The target is the PUA domain of human eukaryotic translation initiation factor 2D: LPTFTTWPLVLEKLVGGADLMLPGLVMPPAGLPQVQKGDLCAISLVGNRAPVAIGVAAMSTAEMLTSGLKGRGFSVLHTYQ

The starting antibody Fv, numbered sequentially along its heavy (H:) and light (L:) chains, is: VH: EVQLVQSGAEVKKPGESLKISCKGSGYNFAYSYIGWVRQMPGKGLEWMGIIFAYYSNTRYSPSFQGQVTISADKSITTAYLQWSSLKASDTAMYYCARLDGEEQDAPFDLWGQGTLVTVSS VL: DIVMTQTPLSSPVTLGQPASISCRSSQSLVDSDGDTYLSWLQQRPGQPPRLLIYEVSNRFSGVPDRFSGSGAGTDFTLKISRVEAEDVGVYYCMQDTRWPLTFGGGTKVEIK

Co-folded model of the target and the binder:
């Protein structure tokens, strides 16, 4: 699956039922995985490749990159806690 | 306490270089964005650009692209705004502001005290 | 770029009376997720800006309830129900729905 990265405290919010918002998305210099709205995605913590959640992209990668740092990036389906 | 503290006021001549700083404390600086805002004398606020502190990757507002350099050193929780050659038109107040990546719903909620830069011959 | 237009430029107000500040955007500020990222900032004389309202109507922590925000799409309003002396300053709307981030031109509130 395309894998996106977040922070430890954001994971606690996802476990509580929150979606992953763009401010909580780690933005690597090499770019984000290419997805379309509706694509299934894995979510991992920074520095760890193992997924901690599965979600659905709420916007395309192109939309994430034109956003002003705000917006829902992913609907979270399941967290592995 | 959670704060952004900027470096002190600067008086410079045209053509000189300058690097001003914005130090964050009391939160996870590396998990945040720092934006720089210019306020020319008697004028409004203008976004200059932002930096993602973790990787130091930047986005510039179009009118500032190539005019300044934004950088960060997360090991000392500090962001920088830098000119290679100041102009009189760079005379302004400069603010830094934080967007905390761990607080998903608040925008730029924490502001530095400002750094006044005066460029005159 | 999204242009943010504020009116009035200056709002002289008698203490204890209401003030109303308008902000209009050149494009809808509704994001693809249906949310609207419009903020209001206050800048008191000689001070840095501070956040008052985010996402149109949410008061930031520590902001008095006399400040309220409303609006949708392209038209937004900040209201101060009873102006106090400490409310003197310049108020800015700001959008972070789309890059680049942009401010309105500001509205000065002053006591007459």
């Amino acid at each position: 699956l395309p894998t996106f990265t977040t922070w430890p405290l954001v994971l606690e919010k996802l476990v509580g039922g929150a979606d992953l918002m763009l401010p909580g998305l780690v933005m690597p210099p090499a770019g984000l995985p290419q997805v379309q709205k509706g694509d299934l995605c894995a979510i991992s913590l920074v520095g760890n490749r193992a997924p901690v959640a599965i979600g659905v992209a709420a916007m395309s990668t192109a939309e994430m990159l034109t956003s002003g740092l705000k917006g829902r990036g992913f609907s979270v389906l399941h967290t592995y806690q | 306490e959670v704060q952004l503290v900027q470096s002190g006021a600067e008086v410079k001549k045209p053509g000189e270089s300058l690097k001003i700083s914005c130090k964050g404390s009391g939160y996870n600086f590396a998990y945040s964005y720092i934006g720089w805002v210019r306020q020319m004398p008697g004028k409004g606020l203008e976004w200059m650009g932002i930096i993602f502190a973790y990787y130091s990757n930047t986005r510039y507002s179009p009118s500032f692209q190539g005019q300044v350099t934004i950088s960060a050193d997360k090991s000392i929780t500090t962001a920088y705004l830098q000119w290679s050659s100041l102009k009189a038109s760079d005379t302004a107040m400069y603010y830094c502001a934080r967007l905390d990546g761990e607080e998903q719903d608040a925008p730029f909620d924490l502001w530095g005290q400002g750094t006044l830069v005066t460029v005159s011959s | 770029d999204i242009v943010m237009t504020q009116t009035p430029l200056s709002s002289p107000v008698t203490l204890g009376q209401p003030a109303s500040i308008s902000c209009r955007s050149s494009q809808s500020l509704v994001d693809s997720d249906g949310d609207t990222y419009l903020s209001w900032l206050q800048q008191r004389p000689g001070q840095p800006p501070r956040l008052l309202i985010y996402e149109v109507s949410n008061r930031f922590s520590g902001v008095p309830d006399r400040f309220s925000g409303s609006g949708a799409g392209t038209d937004f309003t900040l209201k101060i129900s009873r102006v106090e002396a400490e409310d003197v300053g310049v108020y800015y709307c700001m959008q972070d729905t789309r890059w680049p981030l942009t401010f309105g031109g500001g509205t000065k509130v002053e006591i007459k």

All structures and binding effects here are computed by a model rather than measured.

The first variant makes the replacement H:P107G in CDR-H3, where the proline only grazes target Lys70. It looks like a better predicted binder than the starting design and becomes the baseline, the design on which further replacements are made. Glycine touches Lys70 just as lightly, so the benefit may come from freeing the loop of proline's backbone constraint.

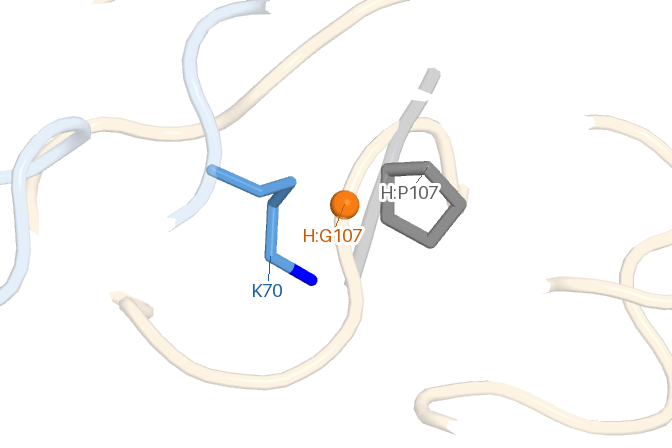
H:P107G beside target Lys70, with the old side chain gray, the new one orange and the target's residues blue. These views use one predicted model apiece and draw its polar contacts as dashes; only those that persist from model to model count as bonds in the text.

In CDR-L1, L:S32F replaces a serine whose backbone hydrogen-bonds to target Lys37. With this replacement, the target is predicted to find the binder a slightly tighter partner, and the baseline takes it up. The phenylalanine lies against target Met59, Glu63, Thr66 and Ser67, probably covering surface that serine cannot reach.

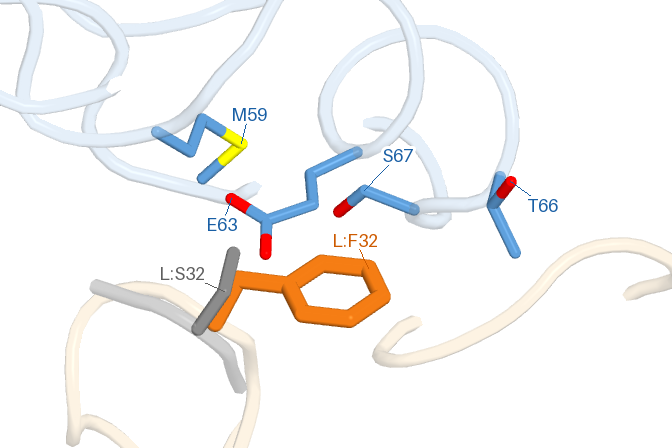
L:S32F with target Met59, Glu63, Thr66 and Ser67.

L:T97Y alters a CDR-L3 threonine whose backbone hydrogen-bonds to target Ser67 and Gly68. As a result, a little predicted affinity is lost, and the baseline stands. Tyrosine keeps only the Gly68 bond, and the salt bridge from H:Glu103 to target Lys13 disappears. The cost may lie in such shifts across the interface more than in the ring itself.

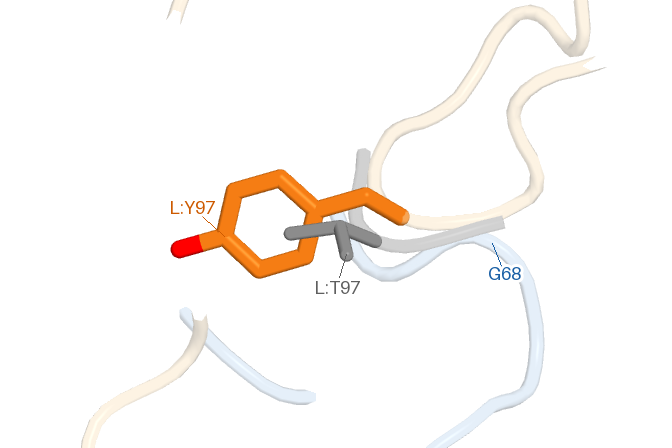
L:T97Y beside target Gly68.

H:Y55F removes the hydroxyl from a CDR-H2 tyrosine resting on target Met27, Pro28 and Pro29. The modelled association is on par with the baseline, so tyrosine stays. Phenylalanine covers the same residues, suggesting that the ring does the work on this nonpolar loop.

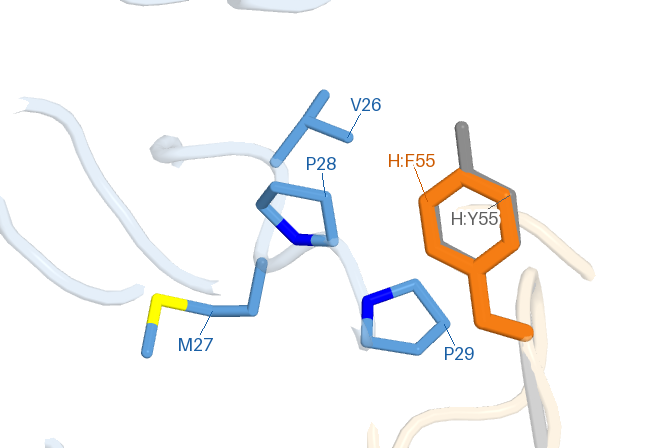
H:Y55F with target Val26, Met27, Pro28 and Pro29.

L:D33S replaces a CDR-L1 aspartate that touches target Met59 and Arg72 and hydrogen-bonds with the latter. Its predicted effect is to leave binding about as it is, and it is not kept. Serine only brushes target Ala58, Met59 and Arg72, so the aspartate's contacts seem dispensable or offset elsewhere.

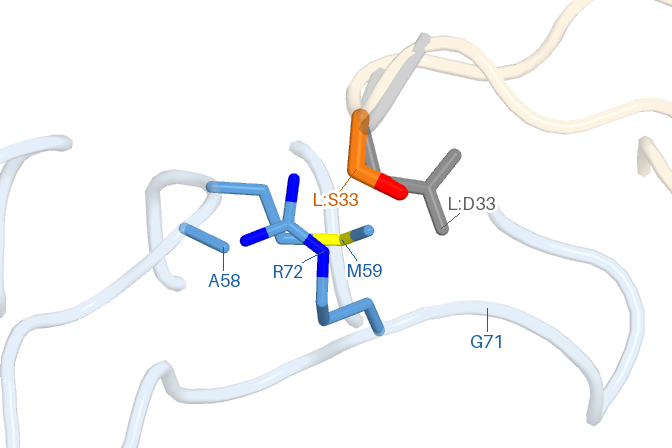
L:D33S with target Ala58, Met59, Gly71 and Arg72.

H:F52L changes a CDR-H2 ring seated against target Trp7, Val26 and Met27. This variant looks like a better binder in the prediction and becomes the baseline. Leucine retains Trp7 and Met27, while H:Tyr31 gains contact with target Pro8 and H:Asn57 with target Pro29. A smaller hydrophobic side chain may let its neighbours settle closer.

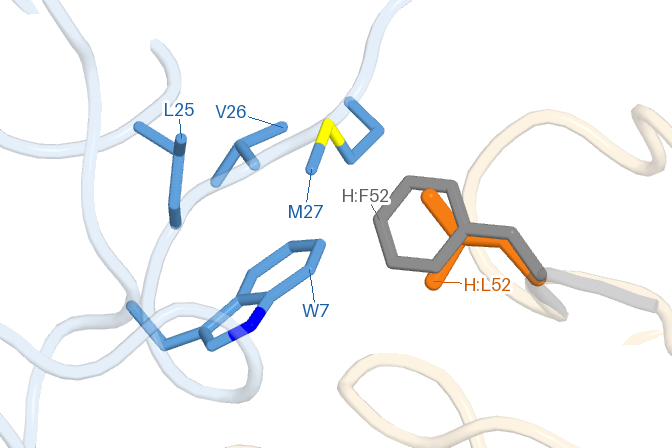
H:F52L with target Trp7, Leu25, Val26 and Met27.

L:F32I replaces the CDR-L1 phenylalanine, which now touches target Met59 and Glu63. The target is expected to find this a looser partner, though with some doubt, and phenylalanine stays. Isoleucine holds Glu63 but loses Met59, perhaps because its shorter, branched side chain lacks the reach.

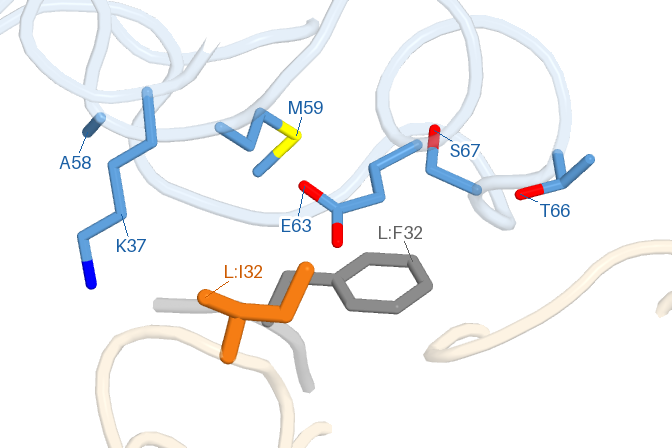
L:F32I with target Lys37, Ala58, Met59, Glu63, Thr66 and Ser67.

H:Y31R exchanges the CDR-H1 tyrosine lying against target Trp7 and Pro8. A great deal of predicted affinity is lost, and the baseline is unchanged. Arginine still touches both residues, but H:Leu52 loses target Trp7 and Met27, and H:Asn57 loses target Pro29. A flexible, charged side chain probably suits this nonpolar patch poorly and unsettles the neighbouring CDR-H2.

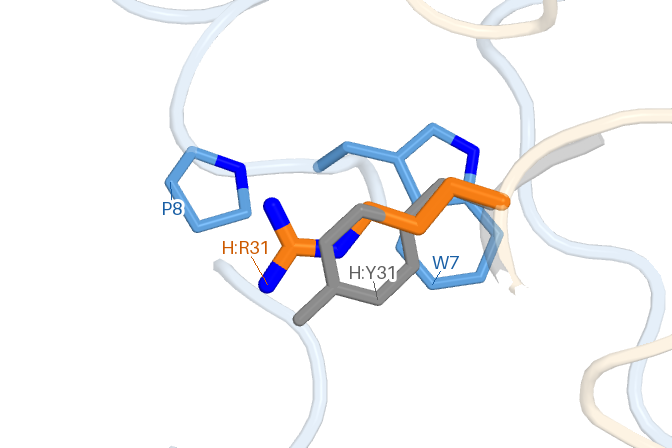
H:Y31R with target Trp7 and Pro8.

In CDR-H3, H:E102Y replaces a glutamate that contacts target Trp7, Leu9 and Val10 and hydrogen-bonds to the Leu9 backbone. The computed association matches the baseline, which keeps glutamate. Tyrosine meets target Leu9, Glu12 and Lys13, with a hydrogen bond to Glu12, while heavy-chain packing on target Leu69 thins. Gains and losses plausibly cancel.

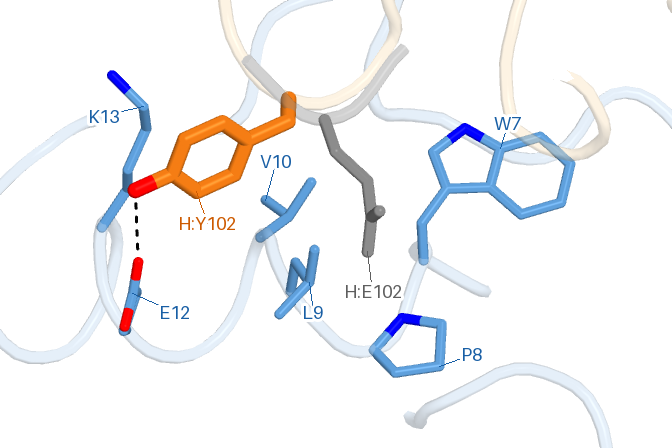
H:E102Y with target Trp7, Pro8, Leu9, Val10, Glu12 and Lys13.

L:W99S shrinks a CDR-L3 residue joined to target Thr66 by a hydrogen bond between backbones. It is predicted to leave binding much as it is and is not adopted. Serine preserves that bond and adds one to the backbone of target Ser67. The large indole appears unnecessary for a contact made through the main chain.

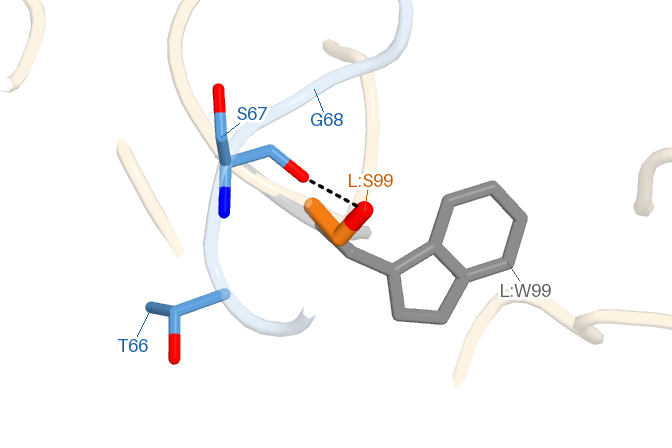
L:W99S with target Thr66, Ser67 and Gly68.

H:G107D puts a charge on the CDR-H3 position where glycine skims target Lys70. The variant looks like neither a better nor a worse predicted binder, so glycine remains. Aspartate forms a salt bridge with Lys70, but the backbone bond from H:Asp105 to that lysine is lost. Since both residues serve, the earlier gain here probably reflects removing proline.

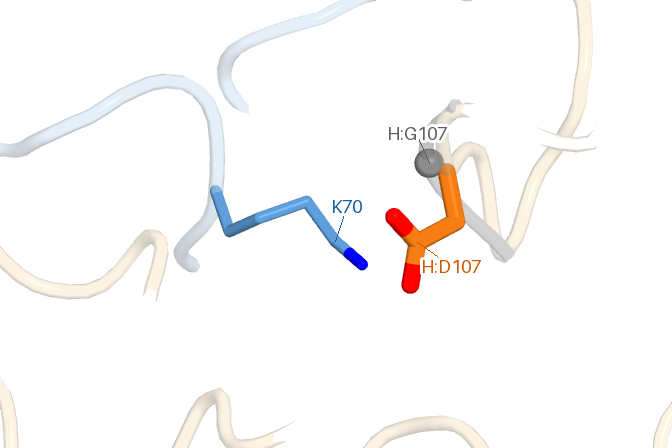
H:G107D beside target Lys70.

L:Y37V trims a CDR-L1 tyrosine that leans on target Lys70 and Gly71. The target is expected to find the binder an essentially unchanged partner, and the baseline holds. Valine keeps only Lys70, while salt bridges appear from L:Asp33 to target Arg72 and from L:Glu55 to target Lys70, possibly making up for the ring.

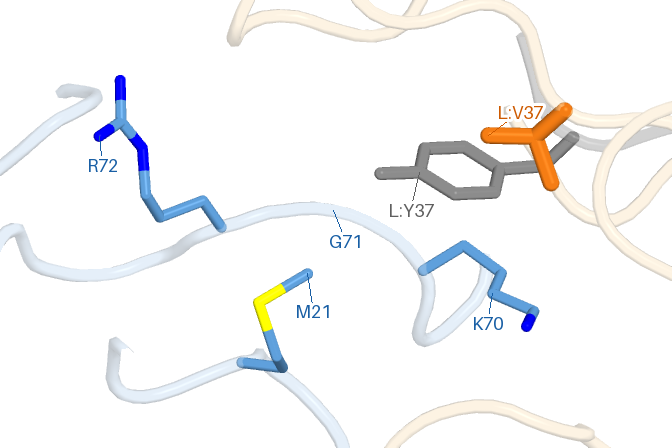
L:Y37V with target Met21, Lys70, Gly71 and Arg72.

H:Y55F returns, now alongside H:Leu52, with the tyrosine touching target Val26, Met27, Pro28 and Pro29. Predicted affinity is neither gained nor lost, and tyrosine is retained. Phenylalanine reproduces the packing, again implying that the hydroxyl adds little.

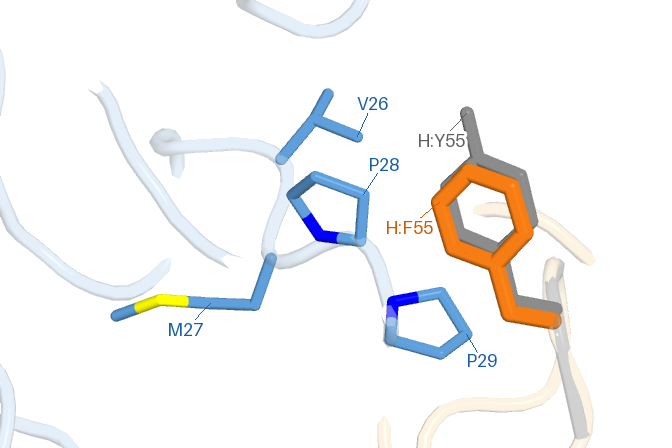
H:Y55F with the target stretch from Val26 to Pro29.

L:Y37D places an acid where the tyrosine meets target Lys70 and Gly71. The modelled association is disfavored relative to the baseline, and the variant is dropped. Aspartate touches Lys70 without forming a salt bridge. Valine also gives up Gly71 at no evident cost, so the likelier problem is a partly buried, unpaired charge in an already acidic loop.

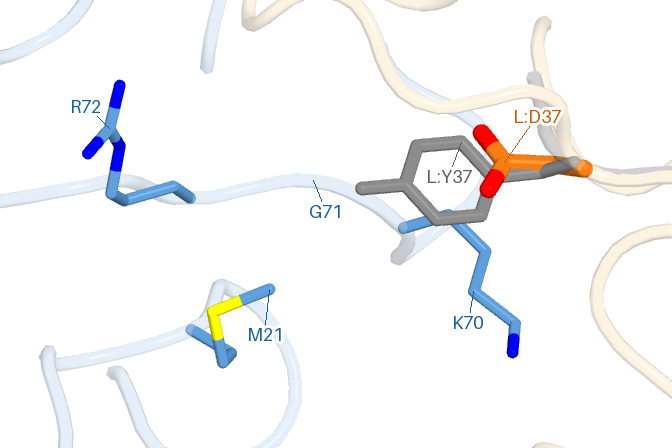
L:Y37D with target Met21, Lys70, Gly71 and Arg72.

L:Y37Q swaps the same tyrosine, still against target Lys70 and Gly71, for a neutral amide. Its computed effect is to leave binding about level, and the baseline stays. Glutamine both touches and hydrogen-bonds to Lys70, which suggests that polarity is acceptable here and that aspartate's difficulty is its charge.

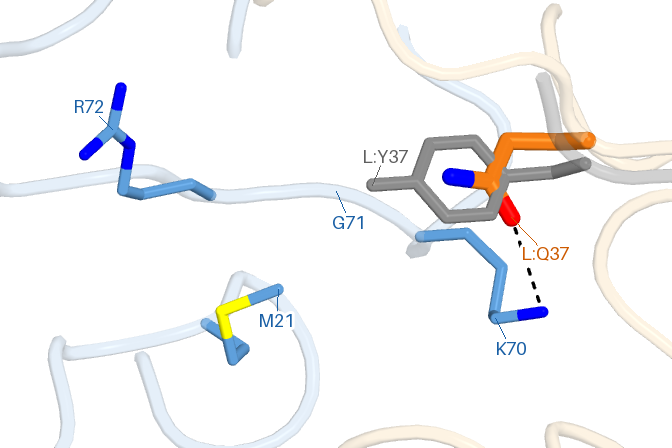
L:Y37Q with target Met21, Lys70, Gly71 and Arg72.

L:T97Y is now made on the baseline containing H:Leu52, where the threonine's only contact is a backbone hydrogen bond with target Gly68. The variant looks like a slightly better predicted binder and becomes the baseline. Tyrosine keeps that bond, while L:Asp33 gains a salt bridge with target Arg72 and L:Phe32 trades target Glu63 for Ala58. Tyrosine's own contacts do not explain the reversal, and its small effect seems to depend on the surrounding design.

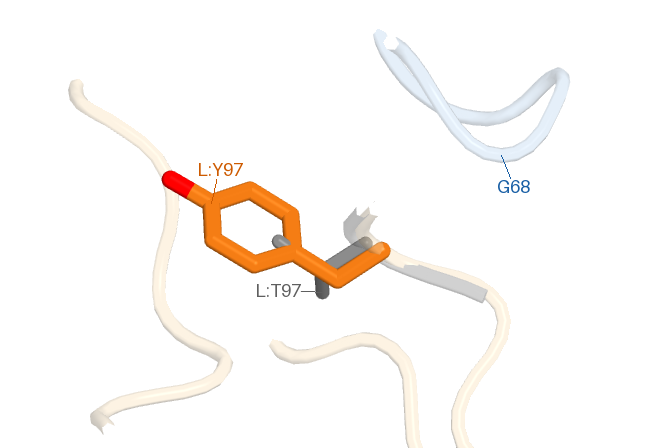
L:T97Y next to target Gly68.

L:F32R replaces the CDR-L1 ring, now resting on target Ala58 and Met59. The target is predicted to find this an equivalent partner, so phenylalanine is kept. Arginine forms a salt bridge with target Glu63 but also approaches the positive target Lys37. The new attraction may just balance the repulsion and lost packing.

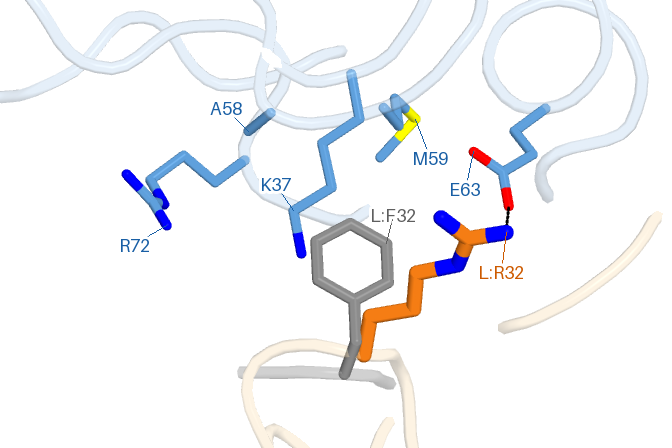
L:F32R with target Lys37, Ala58, Met59, Glu63 and Arg72.

The best design overall carries H:F52L/H:P107G/L:S32F/L:T97Y. It is predicted to bind far better than the start, with a confidently modelled interface, and its sequence is: VH: EVQLVQSGAEVKKPGESLKISCKGSGYNFAYSYIGWVRQMPGKGLEWMGIILAYYSNTRYSPSFQGQVTISADKSITTAYLQWSSLKASDTAMYYCARLDGEEQDAGFDLWGQGTLVTVSS VL: DIVMTQTPLSSPVTLGQPASISCRSSQSLVDFDGDTYLSWLQQRPGQPPRLLIYEVSNRFSGVPDRFSGSGAGTDFTLKISRVEAEDVGVYYCMQDYRWPLTFGGGTKVEIK

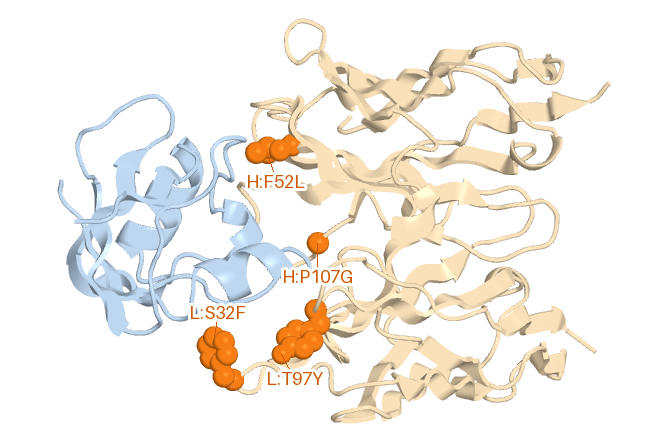
The whole final complex, with the target pale blue, the binder pale orange and the side chains that differ from the start as orange spheres.

Against this target, the predictions favor nonpolar packing on its Trp7, Pro8 and the loop from Val26 to Pro29. That means keeping the aromatic H:Tyr31, using leucine over phenylalanine at H:52, and having either tyrosine or phenylalanine at H:55. In CDR-H3 they favor glycine or aspartate over proline at H:107, in a loop where H:Glu103 pairs with target Lys13 and H:Leu99 covers target Pro23 and Leu69.

On the light chain, L:97 and L:99 hold target Gly68 and Thr66 through backbone bonds, so their side chains appear to matter less. The predictions lean toward a long-reaching side chain at L:32, phenylalanine or arginine, and an uncharged one at L:37 beside target Lys70. They disfavor arginine at H:31 most strongly, then aspartate at L:37 and probably isoleucine at L:32. An added salt bridge or hydrogen bond is not enough to expect tighter binding, because contacts elsewhere often give way as it forms.